# Reading an Antibody Interface on an NTF2-Family Protein

A tryptophan in a loop, with a glycine and an aspartate right behind it, was the most distinctive feature of this site. The target was a nuclear transport factor 2 family protein from Bacteroidota, and the binder was an antibody Fv, a paired heavy-chain and light-chain variable domain.

Target sequence: MKQLVFILSLLLSLSLHSQTENDKKEIKSIIKTIAEGWKERDVAKTTKHYDDKVDWTNAFGDRMQSKADLKTLLTEIYSLDFVMKGKSESQYKDINFLTPEIAIVRSKTVVKGQEWGDGTAMKDRHNHHLMVFQKKDKEWKVISHLISQAWIKK

Starting design: VH: EVKLVESGGGLVKPGGSLKLSCAASGFFMSIYLMSWVRQTPEKRLEWVVSIEMLDRTNYLDSVKGRFTVSRDNARNILYLQMTSLRSEDTAMYFCARLEMPGQDSPEPSPVWGAGTSVTVSS VL: DVLMTQTPLSLPVSLGDQASISCRSSQTLLHSNGNNYLDWFLQKPGQSPKLLIYKASNRASGVPDRFSGSGSGTDFTLKISRVEAEDLGVYYCFQGLKYPITFGGGTKLEIK

The predicted pose of the binder on its target:
């Protein structure tokens, strides 16, 4: 009895660890796809893994409460060269599972080389991301995404 | 349809205060330069204030310290808080989406509201 | 500050006439990128200003080709080849190069 319970507990633990590592890979792949969508100005690619009812807020204070509204905003943003100038660099990504189906992601990106509309240099923008992922029907979706921006401290 | 609608104008005594609002539709004001431009009774146009992406602001010198521009990007509303009003502030106040000075844009598309009237009189 | 001087202040015309409006700036409006940051607006009675010409010589979308802009640096001209009734109103030049943004004093185009 005790030996069988121990063996079954060990097998369950190994299965959960393997599933967690696969889930991390999928979440990282989704984050990479979002970043590639921004770089390519591809709204469909950027929004592919957002939930239809995503709650999304950017560093400009725009809040979108659906994927359809987010697509409308991103279409406008991606058409403006001075908004899209600069390069985004990833600093870190921390993935924390609250349940097997809920993950919280904290990440940081830095936008360098962006300019104001008149061509004057903008300081580096430090963007902190809070993303909530939910696994629905064996697919991970972003259900909430908040972006907060800061300037570098002197 | 891209549209700007001003409100909040009226008659006020010298030294008084008013808050103007501008509701925007058909675009997201957060990523554009938004401006207040006034037209005096003599039909002169005078730029008053602009607010840029990420809330960098520029004011006409004669209104600095008396006027404050702000916006609520989530509601797509631009505001102008006016205090210490003077007779020379009497004008039609327009909300406008203008290009940033020196902006290199191949096809500018300025948008103006119909304006809201401010009269400063004893 | 960039001072914008428009002449004439009033321009009476007959329909079908050619009209010419001058705008002079106290500083050059020519940017190092090759653009002149001078625009022309028309304000018809009871309306807000509408863009006619941007960057000295480019017609805005929907503006008839009887409107043309020219000039560079500090001296700019708006011409209307054949004035129509819909062209009546006040014309303003506008500099979009630097803060404070400034307008010319206006030119009223009106029937003789």
């Amino acid at each position: 009895m005790k030996q069988l319970v121990f063996i079954l507990s060990l097998l369950l633990s190994l299965s959960l660890h393997s599933q967690t590592e696969n889930d991390k890979k999928e979440i990282k792949s989704i984050i990479k796809t979002i970043a590639e969508g921004w770089k390519e100005r591809d709204v469909a690619k950027t929004t592919k893994h957002y939930d239809d009812k995503v709650d999304w807020t950017n560093a400009f204070g725009d809040r979108m409460q659906s994927k359809a509204d987010l697509k409308t905003l991103l279409t406008e943003i991606y058409s403006l060269d001075f908004v899209m100038k600069g390069k985004s660099e990833s600093q870190y990504k921390d993935i924390n599972f609250l349940t097997p189906e809920i993950a919280i992601v904290r990440s940081k990106t830095v936008v360098k080389g962006q300019e104001w509309g008149d061509g004057t240099a903008m300081k580096d923008r430090h963007n902190h991301h809070l993303m909530v992922f939910q696994k629905k029907d064996k697919e991970w979706k972003v259900i909430s995404h908040l972006i907060s921006q800061a300037w570098i401290k002197k | 349809e891209v549209k700007l609608v001003e409100s909040g104008g009226g008659l006020v005594k010298p030294g008084g205060s008013l808050k103007l609002s501008c509701a925007a539709s058909g675009f997201f004001m957060s990523i554009y330069l938004m401006s207040w431009v006034r037209q005096t009774p003599e039909k002169r146009l005078e730029w008053v204030v602009s607010i840029e992406m990420l809330d960098r602001t520029n004011y006409l010198d004669s209104v600095k310290g008396r006027f404050t521009v702000s916006r609520d990007n989530a509601r797509n509303i631009l505001y102008l808080q006016m205090t210490s009003l003077r007779s020379e502030d009497t004008a039609m106040y327009f909300c406008a989406r203008l290009e940033m000075p020196g902006q290199d844009s191949p096809e500018p598309s300025p948008v103006w509201g119909a304006g809201t009237s401010v009269t400063v009189s004893s | 500050d960039v001072l914008m001087t428009q002449t004439p202040l009033s321009l009476p015309v007959s329909l079908g006439d050619q009209a010419s409006i001058s705008c002079r700036s106290s500083q050059t409006l020519l940017h190092s990128n090759g653009n002149n940051y001078l625009d022309w607006f028309l304000q018809k009675p009871g309306q807000s200003p509408k863009l006619l010409i941007y960057k000295a010589s480019n017609r805005a979308s929907g503006v008839p080709d009887r409107f043309s802009g020219s000039g560079s640096g500090t001296d700019f001209t708006l011409k209307i080849s054949r004035v129509e009734a819909e062209d009546l109103g006040v014309y303003y030049c506008f500099q979009g190069l630097k803060y404070p943004i400034t307008f010319g004093g206006g030119t009223k185009l009106e029937i003789k």

Numbering ran sequentially along each chain. The tryptophan was target W116, followed by G117 and D118. Nearby lay a greasy patch (F60, L73, I77, L80, F82, V83) edged by acidic D62 and E76. In the starting model, heavy-chain CDR-H1 covered the helix around E76, CDR-H2 reached F60 and W116, and CDR-H3 lay along the W116 loop.

Structures and binding effects alike were computed from models; no experiment has tested them. Each candidate was built from the best design so far, and its substitutions were carried forward only if it was predicted to bind better.

## 1. Heavy-chain F28L

With F28L in place, binding was predicted to fall. F28, in CDR-H1, had rested against target M64, T72, L73 and E76, and its backbone hydrogen-bonded to E76. L28 touched only D62 and L73, and that hydrogen bond was gone. Leucine's smaller, non-aromatic side chain probably covered this patch less well. The starting design remained the best design so far.

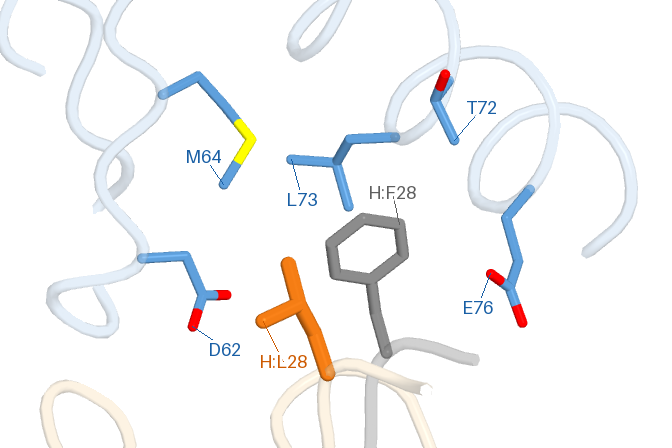
Heavy-chain F28L near target D62, M64, T72, L73 and E76, with the old side chain gray, the new one orange and the target's residues blue. Only one of the repeated predictions is pictured each time, with dashes for its possible hydrogen bonds; the discussion ignores those that don't recur across predictions.

## 2. Heavy-chain I31Y/Y32W

Given I31Y/Y32W, the candidate was expected to surpass the best design so far in binding the target. Both positions are in CDR-H1. I31 had lain against target F60, E76, I77 and L80; Y31 met F60, L73, I77 and V83 and added a hydrogen bond to target N58. W32 kept the contacts of Y32, a hydrogen bond to E76 and packing against E76 and L80. Larger aromatic rings with polar groups plausibly suited this mixed surface, though the two effects could not be separated. Both substitutions were carried forward.

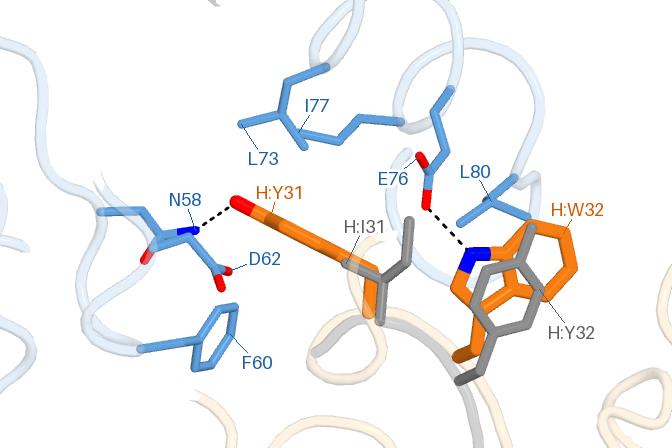
Heavy-chain I31Y and Y32W near target N58, F60, D62, L73, E76, I77 and L80.

## 3. Heavy-chain N58H

With N58H installed, the binder was predicted to prove inferior. This heavy-chain N58, in CDR-H2, is not the target's N58. Neither the asparagine nor the histidine held a steady contact with the target, so direct contacts did not explain the result. Elsewhere, heavy-chain E52 lost its packing against W116 and its hydrogen bond to the backbone of G117, which may have contributed. The asparagine stayed.

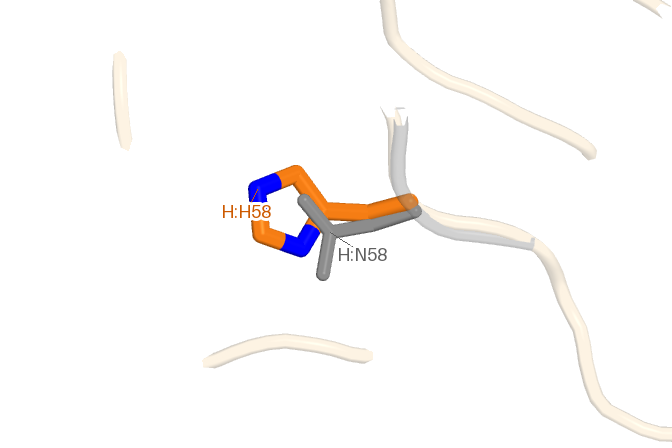
Heavy-chain N58H, with the old binder laid onto the new pose and no target residue close enough to draw.

## 4. Heavy-chain R56T/M100Y

Here R56T/M100Y was predicted to lower binding by a large margin. In the best design so far, CDR-H2 R56 lay against W116, formed a salt bridge with D118 and hydrogen-bonded to T120, while CDR-H3 M100 touched F82. The candidate's model settled on no reliable placement, so its new contacts could not be read. Threonine is short and uncharged and cannot replace the salt bridge, a likely part of the loss, but M100Y may have mattered too. Neither substitution was kept.

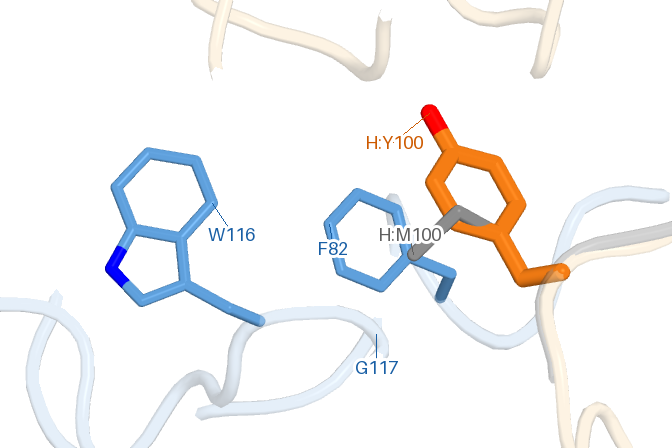
Heavy-chain M100Y near target F82, W116 and G117, with the variant laid onto the earlier design's pose.

## 5. Heavy-chain G102N

Here was the takeaway for G102N: binding was predicted to improve. G102, in CDR-H3, had no steady contact with the target. N102 hydrogen-bonded through its side chain to the backbone of W116, paired backbone to backbone with G117 and packed against G117. Asparagine probably helped by supplying a polar side chain that glycine lacks. The neighbors shifted as well: heavy-chain W32 gained F82, while M53 lost F82 and V83. N102 joined the best design so far.

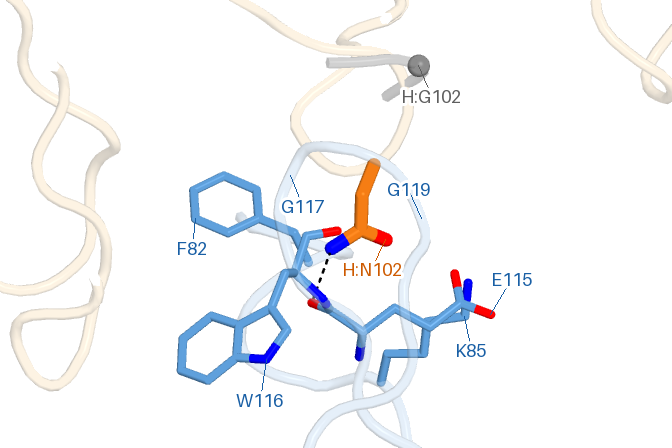
Heavy-chain G102N near target F82, K85, E115, W116, G117 and G119, with the old binder laid onto the new pose.

## 6. Heavy-chain S30L/Q103Y

With S30L/Q103Y in place, binding was predicted to fall sharply. S30, in CDR-H1, had touched F60 and hydrogen-bonded to D62; Q103, in CDR-H3, had lain against F82. The model gave no trustworthy arrangement for the new side chains. Leucine cannot hydrogen-bond through its side chain, so losing the link to D62 may have hurt, but the pair left the blame undivided. Both original residues stayed.

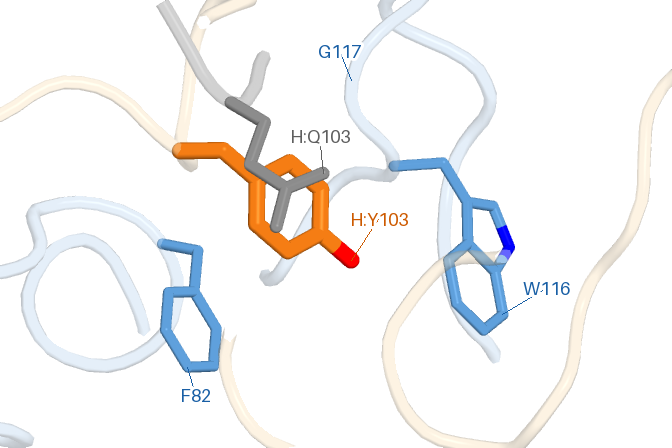
Heavy-chain Q103Y near target F82, W116 and G117.

## 7. Heavy-chain F27D/light-chain L97I

Given F27D/L97I, the candidate was expected to fall short of the best design so far in binding the target. Heavy-chain F27, in CDR-H1, had only grazed E76; D27 moved against it, setting one negative charge beside another. Light-chain position 97, in CDR-L3, made the same marginal contact with D118 before and after. Charge repulsion at E76 was the likelier cause, though L97I was not tested alone. Neither change was carried forward.

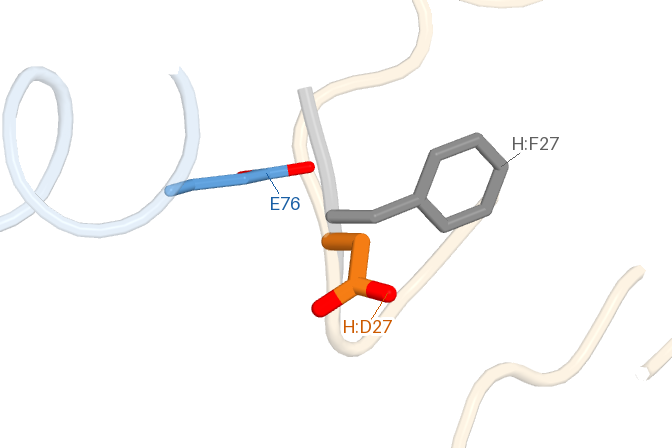
Heavy-chain F27D near target E76.

## 8. Heavy-chain F27K/E52Y

With F27K/E52Y installed, the binder was predicted to prove far inferior. F27 had made only slight contact with E76, whereas E52, in CDR-H2, had packed against W116 and hydrogen-bonded to the backbone of G117. No dependable pose emerged for the candidate. Tyrosine lacks glutamate's carboxylate, so it may not have replaced E52's role at the loop, but the share owed to F27K stayed unknown. F27 and E52 remained.

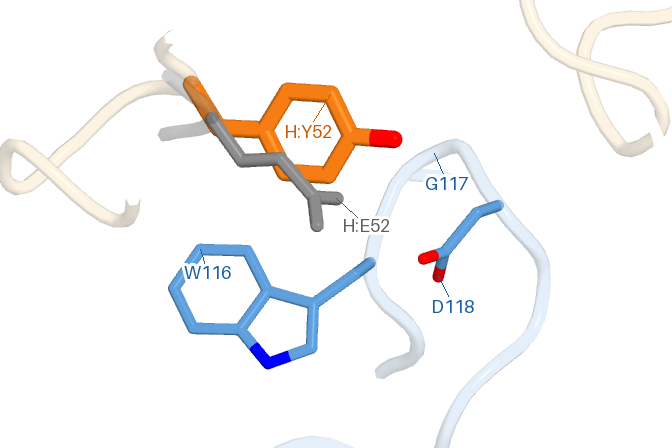
Heavy-chain E52Y near target W116, G117 and D118.

## 9. Heavy-chain F28D/E52G

Here F28D/E52G was predicted to lower binding greatly. F28 had covered M64, T72, L73 and E76, and E52 had served W116 and G117 as before. Again the model offered no placement worth reading. The pair swapped an aromatic ring for a negative charge near E76 and removed the E52 side chain altogether, so the loss was plausible, if not divisible. The best design so far was unchanged.

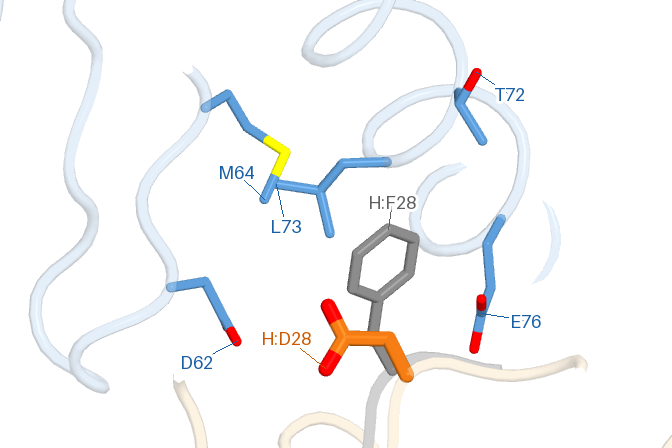
Heavy-chain F28D near target D62, M64, T72, L73 and E76, with the variant laid onto the earlier design's pose.

## 10. Heavy-chain Y31Q/N102F

Here was the takeaway for Y31Q/N102F: binding was predicted to deteriorate severely. Y31 had hydrogen-bonded to target N58 and packed against F60, I77 and V83; Q31 only skimmed N58, F60, D62 and I77. N102 had held W116 and G117, while F102 made no steady contact. The whole pose shifted, and R56 lost its hydrogen bond to T120. Phenylalanine's side chain cannot hydrogen-bond as asparagine's does, which may explain part of the drop. Y31 and N102 were retained.

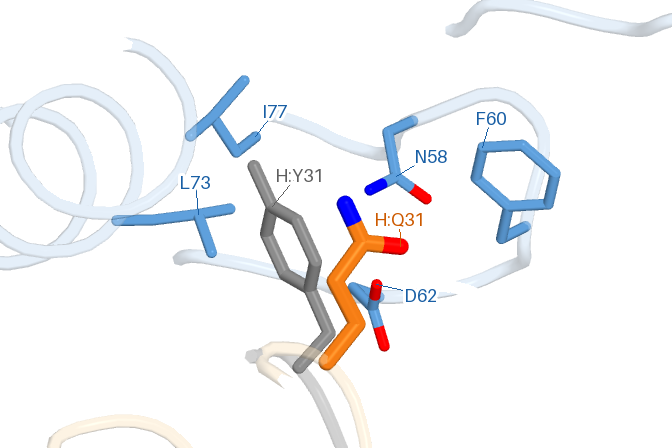
Heavy-chain Y31Q near target N58, F60, D62, L73 and I77, with the old binder laid onto the new pose.

## 11. Heavy-chain L54F/S105R

With L54F/S105R in place, binding was predicted to rise. L54, in CDR-H2, had touched F60, R125, Q149 and W151; F54 kept all four and added W116 and M122. In CDR-H3, S105 had no steady contact, and R105 only brushed L80. The larger aromatic ring at position 54 probably accounted for much of the gain, though S105R was never separated from it. Both were carried forward.

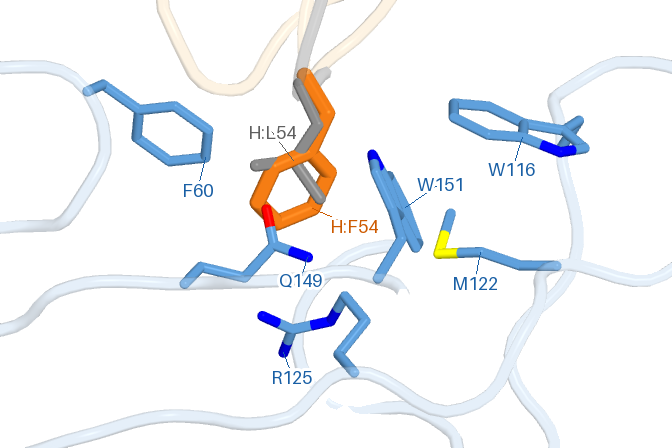
Heavy-chain L54F near target F60, W116, M122, R125, Q149 and W151.

## 12. Heavy-chain Q103L

Given Q103L, the candidate was expected to fall short of the best design so far in binding the target. Q103 had lain against F82; L103 did the same and also reached G117. The contacts therefore did not explain the loss. Glutamine stayed.

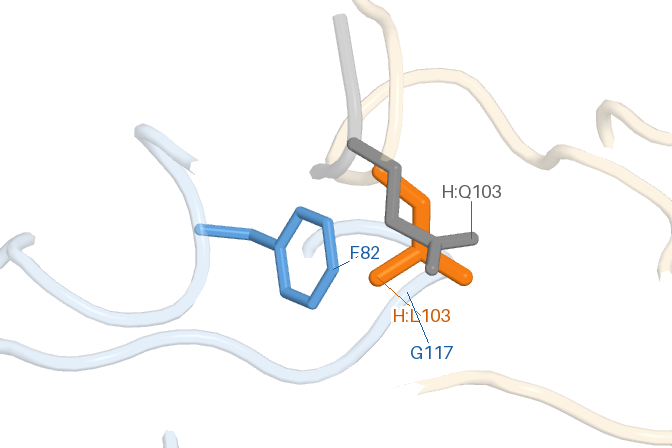
Heavy-chain Q103L near target F82 and G117.

## 13. Heavy-chain W32Y/Q103S

With W32Y/Q103S installed, the binder was predicted to prove inferior. W32 had hydrogen-bonded to E76 and packed against L80 and F82. Y32 kept the hydrogen bond and L80 but lost F82, and S103 lost F82 too, leaving it without a steady contact. Both replacements were smaller, which probably left F82 less covered. W32 and Q103 stayed.

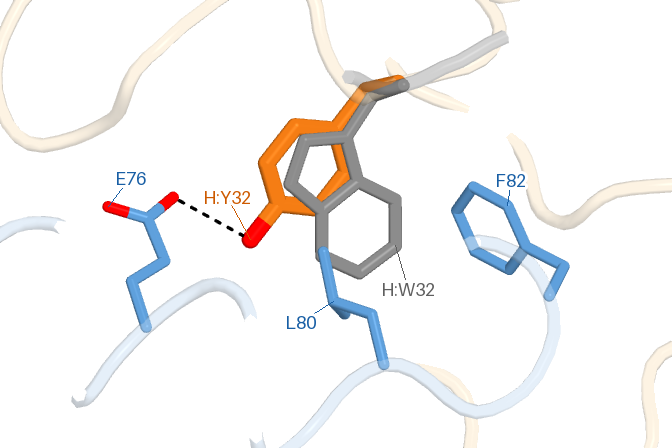
Heavy-chain W32Y near target E76, L80 and F82.

## 14. Light-chain Y99K

Here Y99K was predicted to lower binding. Y99, in CDR-L3, had packed against D118; K99 did so too and added a salt bridge. The new charge pair thus failed to predict the outcome. Heavy-chain N102 lost its backbone pairing with G117, a possible but unproven cause. Tyrosine was kept.

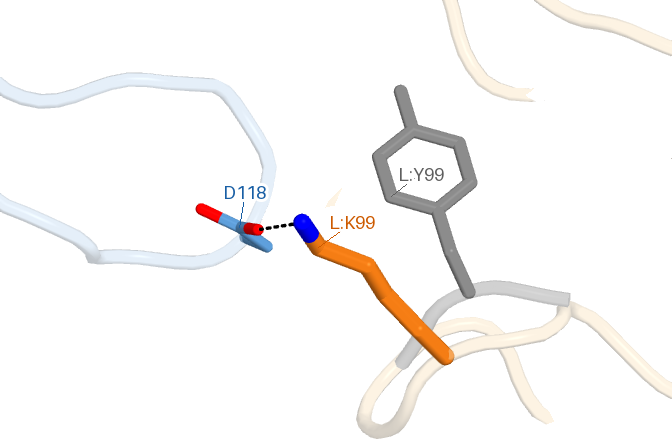
Light-chain Y99K near target D118.

## The final design

The overall best was the candidate carrying heavy-chain I31Y, Y32W, L54F, G102N and S105R, predicted to bind far better than the starting design.

Final design: VH: EVKLVESGGGLVKPGGSLKLSCAASGFFMSYWLMSWVRQTPEKRLEWVVSIEMFDRTNYLDSVKGRFTVSRDNARNILYLQMTSLRSEDTAMYFCARLEMPNQDRPEPSPVWGAGTSVTVSS VL: DVLMTQTPLSLPVSLGDQASISCRSSQTLLHSNGNNYLDWFLQKPGQSPKLLIYKASNRASGVPDRFSGSGSGTDFTLKISRVEAEDLGVYYCFQGLKYPITFGGGTKLEIK

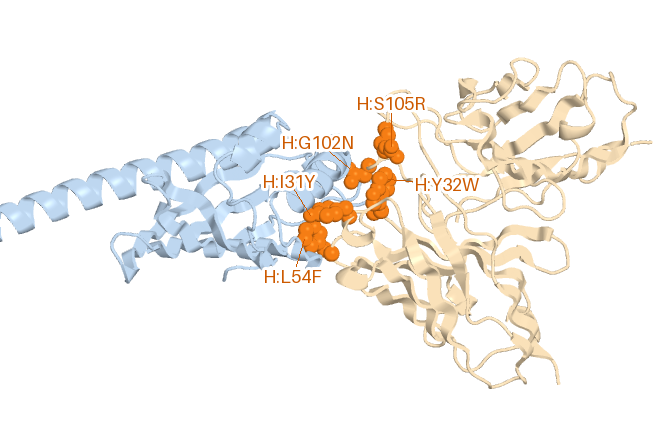
The whole final complex, with the target pale blue, the binder pale orange and the side chains that differ from the start as orange spheres.

## What this target wants from a binder

The predictions favored aromatic side chains over the greasy patch. At heavy-chain position 28, phenylalanine outdid leucine in a direct test. Tyrosine at 31, tryptophan at 32 and phenylalanine at 54 were also favored, though always alongside other substitutions.

Along the W116 loop, they favored polar groups. Asparagine at 102 beat glycine on its own. E52 and R56 appeared valuable for their links to G117, D118 and T120, but were replaced only in pairs. Glutamine at 103 was preferred to leucine, and light-chain Y99 to lysine, for reasons the contacts left unclear.

The predictions advised against adding negative charge near E76, and against trading the hydrogen-bonding S30 for leucine, with the caution that these changes, too, were tested only in company. They also warned that an extra contact or salt bridge does not guarantee a better binder.